The target was a response regulator transcription factor from Comamonas, possibly a single domain of it.

Target sequence: MGNHLVIVDMALLKQSNAQDGWQQYFDGLHVLVLSAHMSDAEGQLVLSKGACGYAHTHLSNDALVLIVNSIDTGAIWLGRSLLQRMLQDIEQRLPVITESDWARLLSVREKEVARLASTGHSNAEIAQQLLITERTVRAHLSSVFEKLHVDDRLKLALKVHGIQR

Starting minibinder sequence: MRVLGRSYIFSAEDDDNELRLVPVEIGGRVVYVLMPAEYEPEELLRVPFLAIEDADEEDAIELGRLVYSRLFRRYGEREVRERRVR

In silico complex, binder last:
């Protein structure tokens, strides 16, 4: 059973004057932020604080059903321009990633496997690079998935690259 | 909500991971959903995914390719392929 879903209007968040404290309110929750005046900077901010989505205030009932039914997966919901910007930021930040929240839970070997998997290496390529078997790579990935609470390599990559907390 | 037409699968030679891009009609608009390709489009409610708003098909295919390429392509010589399925 996953976390509860909360849908919050951006106007309410701005009225709270608690931008530094938004992470405390989002902790343990799946939060979708709605905004009447969307911008990429606003969207990037709320995602960096742990929101699982950023959308316009007139989100349809069908879209709400999709989001509600996917609450346990932690699906990300965002627009084209914000996604493009985040992908560009990933490319520009490759040499500077030295530590992050995701890495704290992992052993040294698990971090190596997780990083390589997140950068597009197949299990066979990871095994060859780390001089271990593919079976061992799969075992490390299973442990990584469990420790980081992700279901698959896509979610792992999103977490490692800072798209999803 | 209704799965539309055909989906696309992004892959690369000798890569275990494949991503599916599914067009979905929601509230009279088309939303593009990325999901693991091991699941069928009708299972999109059960899988982790990324939903892309405000994109036409060409934009969504390019973004899907970029998501796949940025996350899984580090060897340089392997070209990302997309194929229309269903």
């Amino acid at each position: 059973m996953g976390n509860h879903l909360v849908i919050v209007d951006m106007a309410l968040l701005k009225q709270s004057n608690a931008q530094d404290g938004w992470q405390q309110y989002f902790d343990g929750l799946h939060v979708l932020v709605l905004s009447a005046h969307m911008s990429d900077a606003e969207g990037q901010l709320v995602l960096s604080k742990g929101a699982c989505g950023y959308a316009h205030t007139h989100l349809s009932n069908d879209a709400l059903v999709l989001i509600v039914n996917s609450i346990d997966t932690g699906a990300i919901w965002l627009g084209r321009s914000l996604l493009q910007r985040m992908l560009q930021d990933i490319e520009q930040r490759l040499p500077v990633i030295t530590e992050s929240d995701w890495a704290r839970l992992l052993s040294v070997r698990e971090k190596e496997v997780a990083r390589l998997a997140s950068t597009g290496h197949s299990n066979a390529e990871i095994a060859q690079q780390l001089l271990i078997t593919e079976r061992t790579v799969r075992a490390h990935l299973s442990s990584v998935f469990e420790k980081l609470h992700v279901d698959d390599r896509l979610k792992l990559a999103l977490k490692v690259h800072g798209i999803q907390r | 909500m209704r799965v539309l037409g055909r989906s696309y699968i992004f892959s690369a030679e000798d890569d275990d991971n494949e991503l599916r891009l599914v067009p979905v009609e929601i509230g009279g608009r088309v939303v593009y959903v990325l999901m693991p390709a091991e699941y069928e489009p009708e299972e999109l409610l059960r899988v982790p995914f990324l939903a892309i708003e405000d994109a036409d098909e060409e934009d969504a295919i390019e973004l899907g390719r970029l998501v796949y390429s940025r996350l899984f392509r580090r060897y340089g010589e392997r070209e990302v392929r997309e194929r229309r399925v269903r």

All structures, and all judgements of whether a substitution helped, harmed or preserved binding, were computed rather than measured.

The first design carried A51V and was predicted to bind worse than the starting binder. Ala51, in the binder's fourth strand, had formed backbone hydrogen bonds with target Ile76 and Leu78 and rested against target Trp77. Valine generally suits a strand but adds bulk, which may have been awkward here. No reliable complex emerged to test that idea.

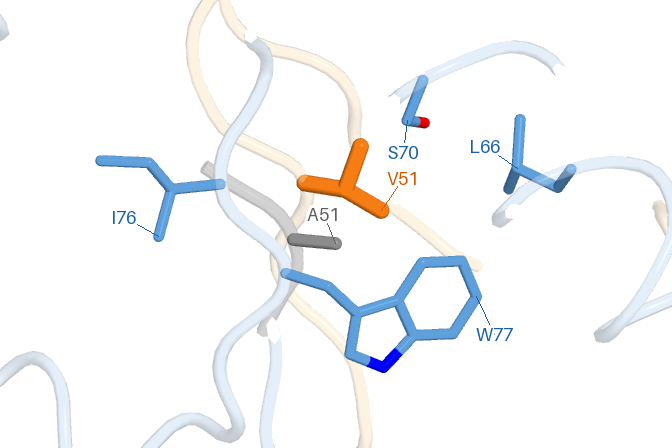
A51V beside target Leu66, Ser70, Ile76 and Trp77, with the old side chain gray, the new one orange and target residues blue. Here and below, any dashes link polar atoms that lie close in one sampled model; some don't hold up in repeat predictions, and the text doesn't count them.

D16R also ranked lower than the start. It reversed the charge of a binder loop residue that had no stable contact with the target. The variant could not be placed with confidence, and the contacts did not explain the decline.

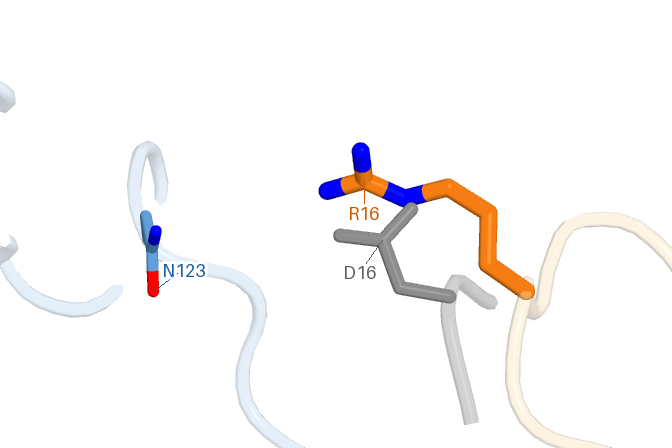
D16R, shown with target Asn123.

With V47N, predicted binding was weaker. Binder Val47, in the loop before the fourth strand, had only grazed target Thr73. A polar asparagine may have unsettled this loop, although the variant's binding mode was too uncertain to tell.

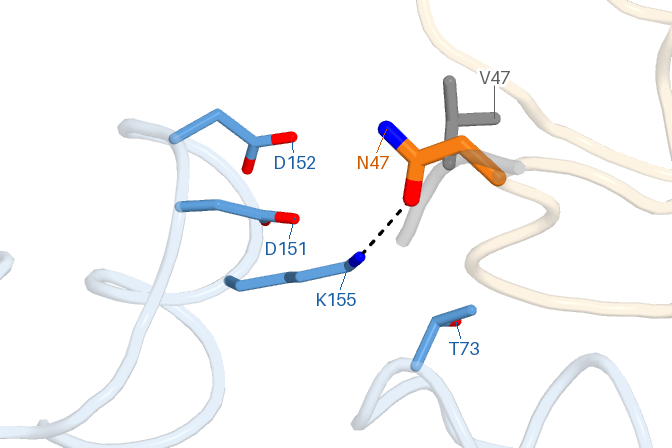
V47N, shown with target Thr73, Asp151, Asp152 and Lys155.

A design combining V31Y, F49A and A51V ranked about level with the start, which remained the best design so far. In the binder's third strand, Tyr31 lay against target Trp77, as valine had. At loop position 49, alanine gave up the phenyl ring's contacts with target Leu66, Ser70 and Ala75 but kept the backbone hydrogen bond to Ile76. Binder Val51 reproduced the contacts of Ala51. Since A51V alone had been unfavorable, one or both of its companions apparently compensated for it.

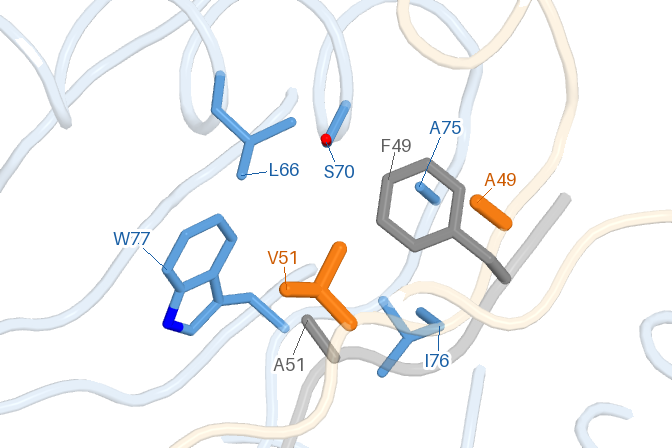
A51V and F49A near target Leu66, Ser70, Ala75, Ile76 and Trp77.

Together, D16R, V33Y and A51V had a positive predicted effect, and all three were carried forward. Val33, in the binder's third strand, had made no lasting target contact, whereas the longer tyrosine formed a hydrogen bond with target Ser70. Binder Arg16 remained unengaged, and Val51 preserved the strand pairing. Elsewhere, binder Ile26, Leu45 and Val67 lost contact with target Ala63, Leu66 and Leu83, respectively. The new hydrogen bond was a plausible source of the gain, since the other two substitutions had each ranked lower alone, but V33Y was not tested by itself.

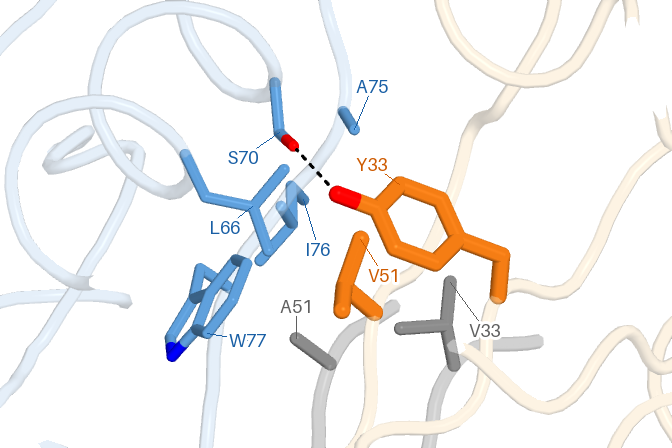
A51V and V33Y near target Leu66, Ser70, Ala75, Ile76 and Trp77.

Adding F49A strengthened predicted binding further, giving a new best design so far. In this background, binder Phe49 contributed only its backbone hydrogen bond to target Ile76, which alanine made too. The binder shifted, so that its Val67 regained target Leu83 while its Pro48 left target Ala75. Removing a large ring that no longer packed against the target may have allowed a better fit.

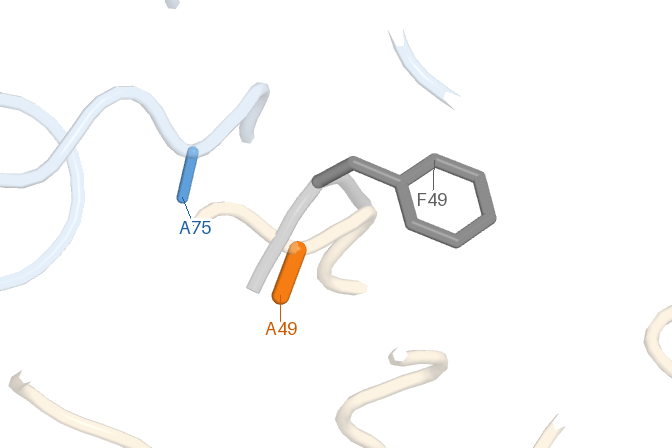
F49A beside target Ala75, with the previous binder superimposed on the new pose.

V31Y, made alone on this new best design, ranked far lower. Binder Val31 had touched target Trp77, and tyrosine kept that contact while also reaching target Leu66, so the contacts alone did not account for the loss. The substitution had been tolerated in an earlier combination that retained Val33, which suggested that tyrosines at both 31 and 33 might crowd the same face of the strand.

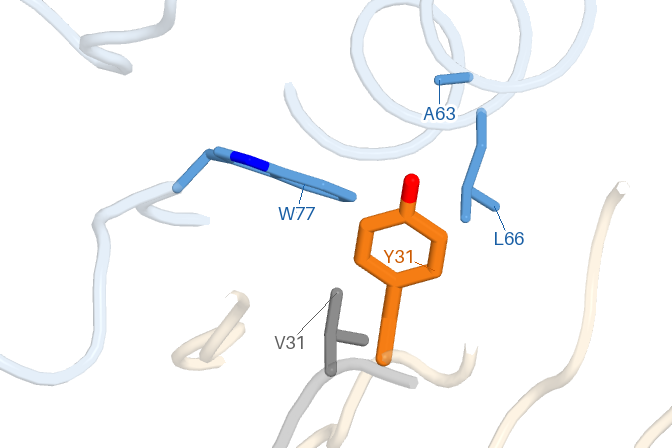
V31Y with target Ala63, Leu66 and Trp77.

The design bearing I52E, E53D and Y75F was predicted to bind worse. In the binder's fourth strand, Ile52 had packed against target Arg80 and Leu83, while Glu53 had engaged target Trp77 and the backbone of Leu78 and Arg80. The binder now sat differently, and neither replacement held a steady contact. Binder loop position 75 had none before or after. Placing a charge against the hydrophobic target Leu83 may have been costly, but the three effects could not be separated.

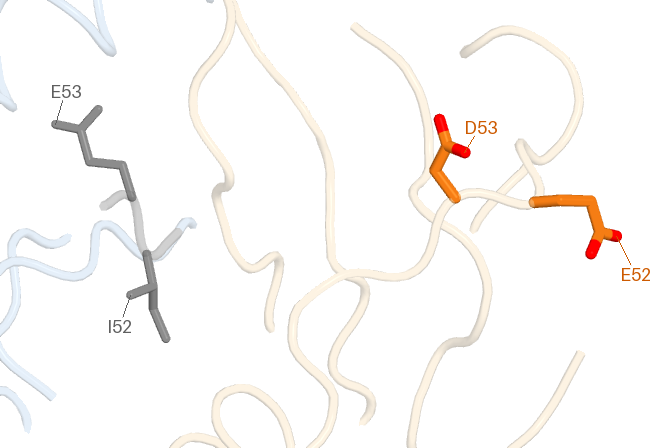
E53D and I52E, with the previous binder superimposed on the new pose.

The predicted effect of E53G was negative. Glycine retained the backbone hydrogen bonds to target Leu78 and Arg80 but lost glutamate's packing and hydrogen bond with Trp77. Binder Ile52 and Asp54 also let go of target Arg80, although binder Arg70 gained a contact with target Leu87. A side chain at 53 thus appeared useful, both to engage the indole ring and perhaps to keep the end of the strand ordered.

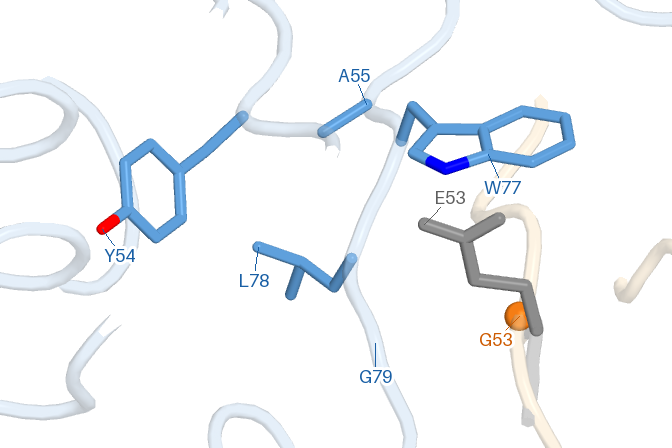
E53G with target Trp77, Leu78 and Gly79.

L50F made predicted binding much weaker. From the binder's fourth strand, Leu50 had nestled among target Ile76, Leu78 and Leu83. Phenylalanine is also hydrophobic, but its larger, rigid ring probably did not fit this aliphatic patch. The variant yielded no dependable model in which to check.

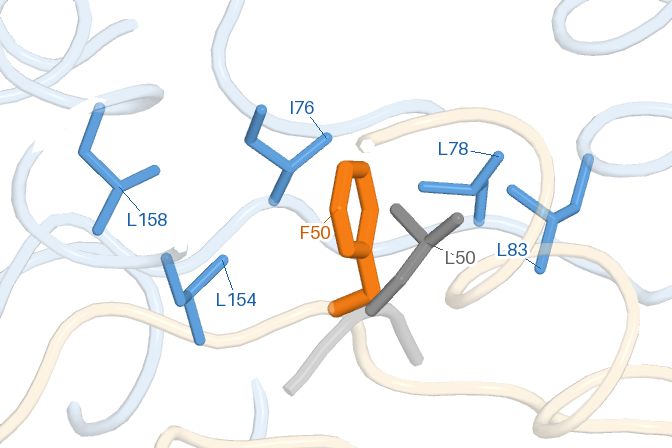
L50F among target Ile76, Leu78, Leu83, Leu154 and Leu158.

E53K ranked far below the best design so far. Unlike glutamate, the lysine side chain cannot accept a hydrogen bond from target Trp77, and its positive charge may have been unwelcome near target Arg80. Both explanations were inferences, as the binder's position was no longer well defined.

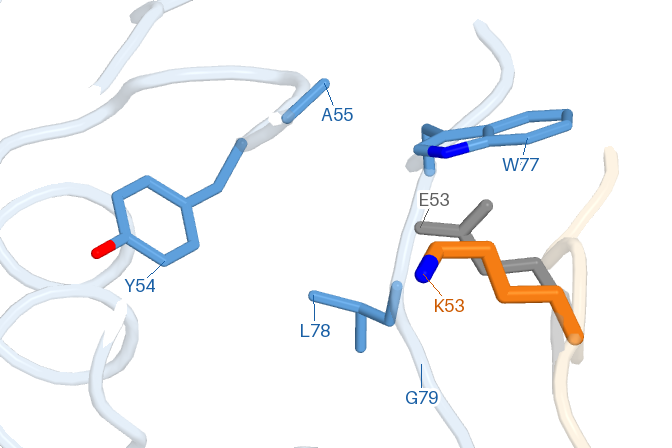
E53K with target Trp77, Leu78 and Gly79.

With E53D alone, the binder was predicted to bind better, and the substitution was kept. Aspartate made the same contacts as glutamate: packing and a hydrogen bond with target Trp77, and backbone bonds with Leu78 and Arg80. No new contact explained the gain, though a shorter side chain may have presented the carboxylate at a smaller cost in flexibility. The result also pointed to I52E or Y75F as the liability in the earlier triple substitution.

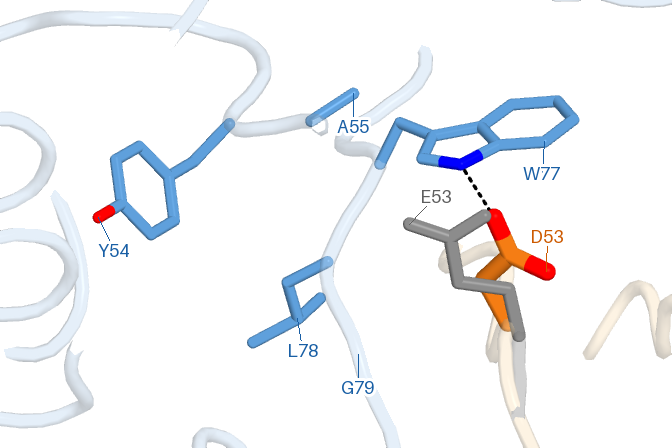
E53D with target Trp77, Leu78 and Gly79.

I26V left predicted binding essentially unchanged and was not adopted. At this site in the binder's second strand, both side chains lay against target Asp62, Ala63 and Leu66, so isoleucine's extra carbon seemed dispensable.

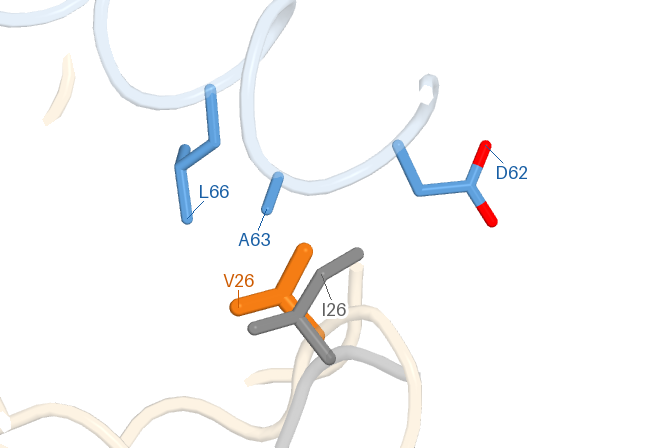
I26V beside target Asp62, Ala63 and Leu66.

Combining Y33V, A49F and A55V had a large negative predicted effect. Binder Tyr33 had hydrogen-bonded to and packed against target Ser70, Ala49 had paired with the backbone of target Ile76, and the loop residue Ala55 had touched target Arg80. No trustworthy arrangement was found for the variant. Undoing two substitutions from earlier gains probably mattered, but the added bulk at 55 could also have contributed.

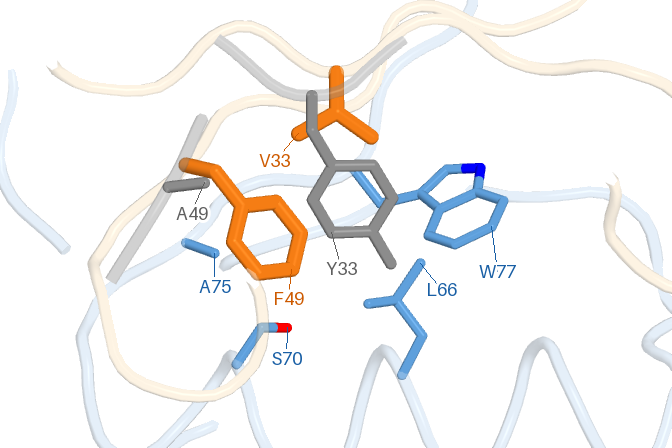
A49F and Y33V near target Leu66, Ser70, Ala75 and Trp77.

The D59H design was predicted to bind far worse. Asp59, in the binder's first helix, had formed a salt bridge with target Arg80, whereas histidine merely lay against it. Binder Ile52 lost its packing on that arginine, and binder Asp53 lost its backbone bond to it. A new salt bridge from binder Asp54 to the same arginine did not make up the difference, suggesting that the carboxylate at 59 helped organize several neighboring contacts.

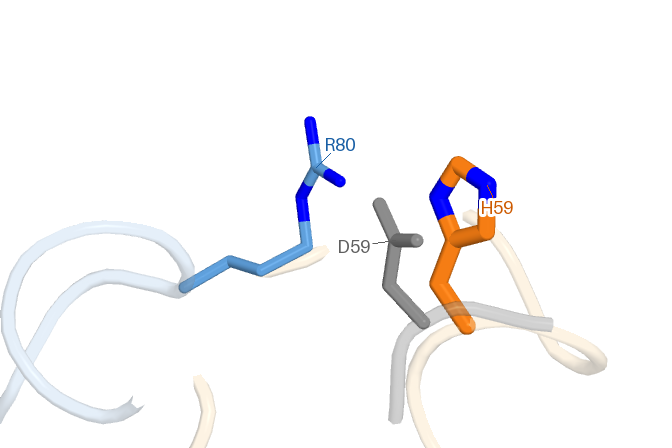
D59H beside target Arg80.

The best design overall carried D16R, V33Y, F49A, A51V and E53D. It ranked far higher than the starting binder, and its interface was predicted with confidence.

Final sequence: MRVLGRSYIFSAEDDRNELRLVPVEIGGRVVYYLMPAEYEPEELLRVPALVIDDADEEDAIELGRLVYSRLFRRYGEREVRERRVR

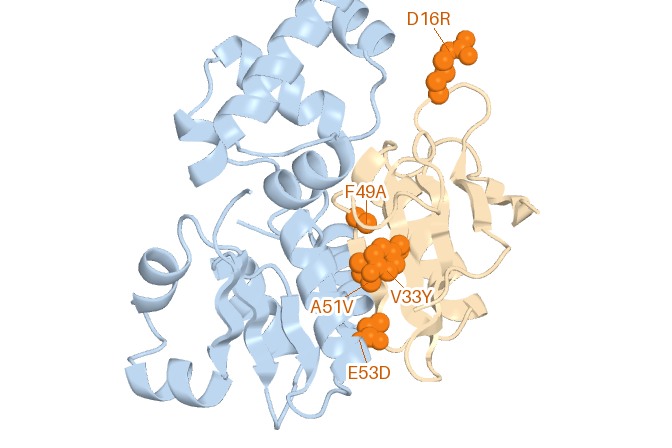
The whole final complex, with the target pale blue, the binder pale orange and the side chains that differ from the start as orange spheres.

Against this target, the predictions favored a binder whose residues 49 to 53 paired with the backbone of target Ile76, Leu78 and Arg80. Along that stretch they preferred a small alanine at 49 once Tyr33 was present, leucine at 50 for the aliphatic patch, and an acid at 53 beside target Trp77, with aspartate ahead of glutamate. The best design also kept a hydrophobic Ile52 against target Arg80 and Leu83. Around the strand, the predictions favored a compact valine at 31, aspartate at 59 opposite target Arg80 and, probably, a hydrogen-bonding tyrosine at 33 facing target Ser70. Either isoleucine or valine served at 26, while Arg16 and Val51 showed no benefit of their own. The binder's helix added hydrophobic contacts through Leu63, Val67, Leu71 and Phe72 and a salt bridge from Arg70 to target Glu91, although these positions were never varied. The predictions argued against aromatic bulk at 50, or at 31 alongside Tyr33, against glycine or lysine at 53, against losing the negative charge at 59 and, less certainly, against an acid at 52.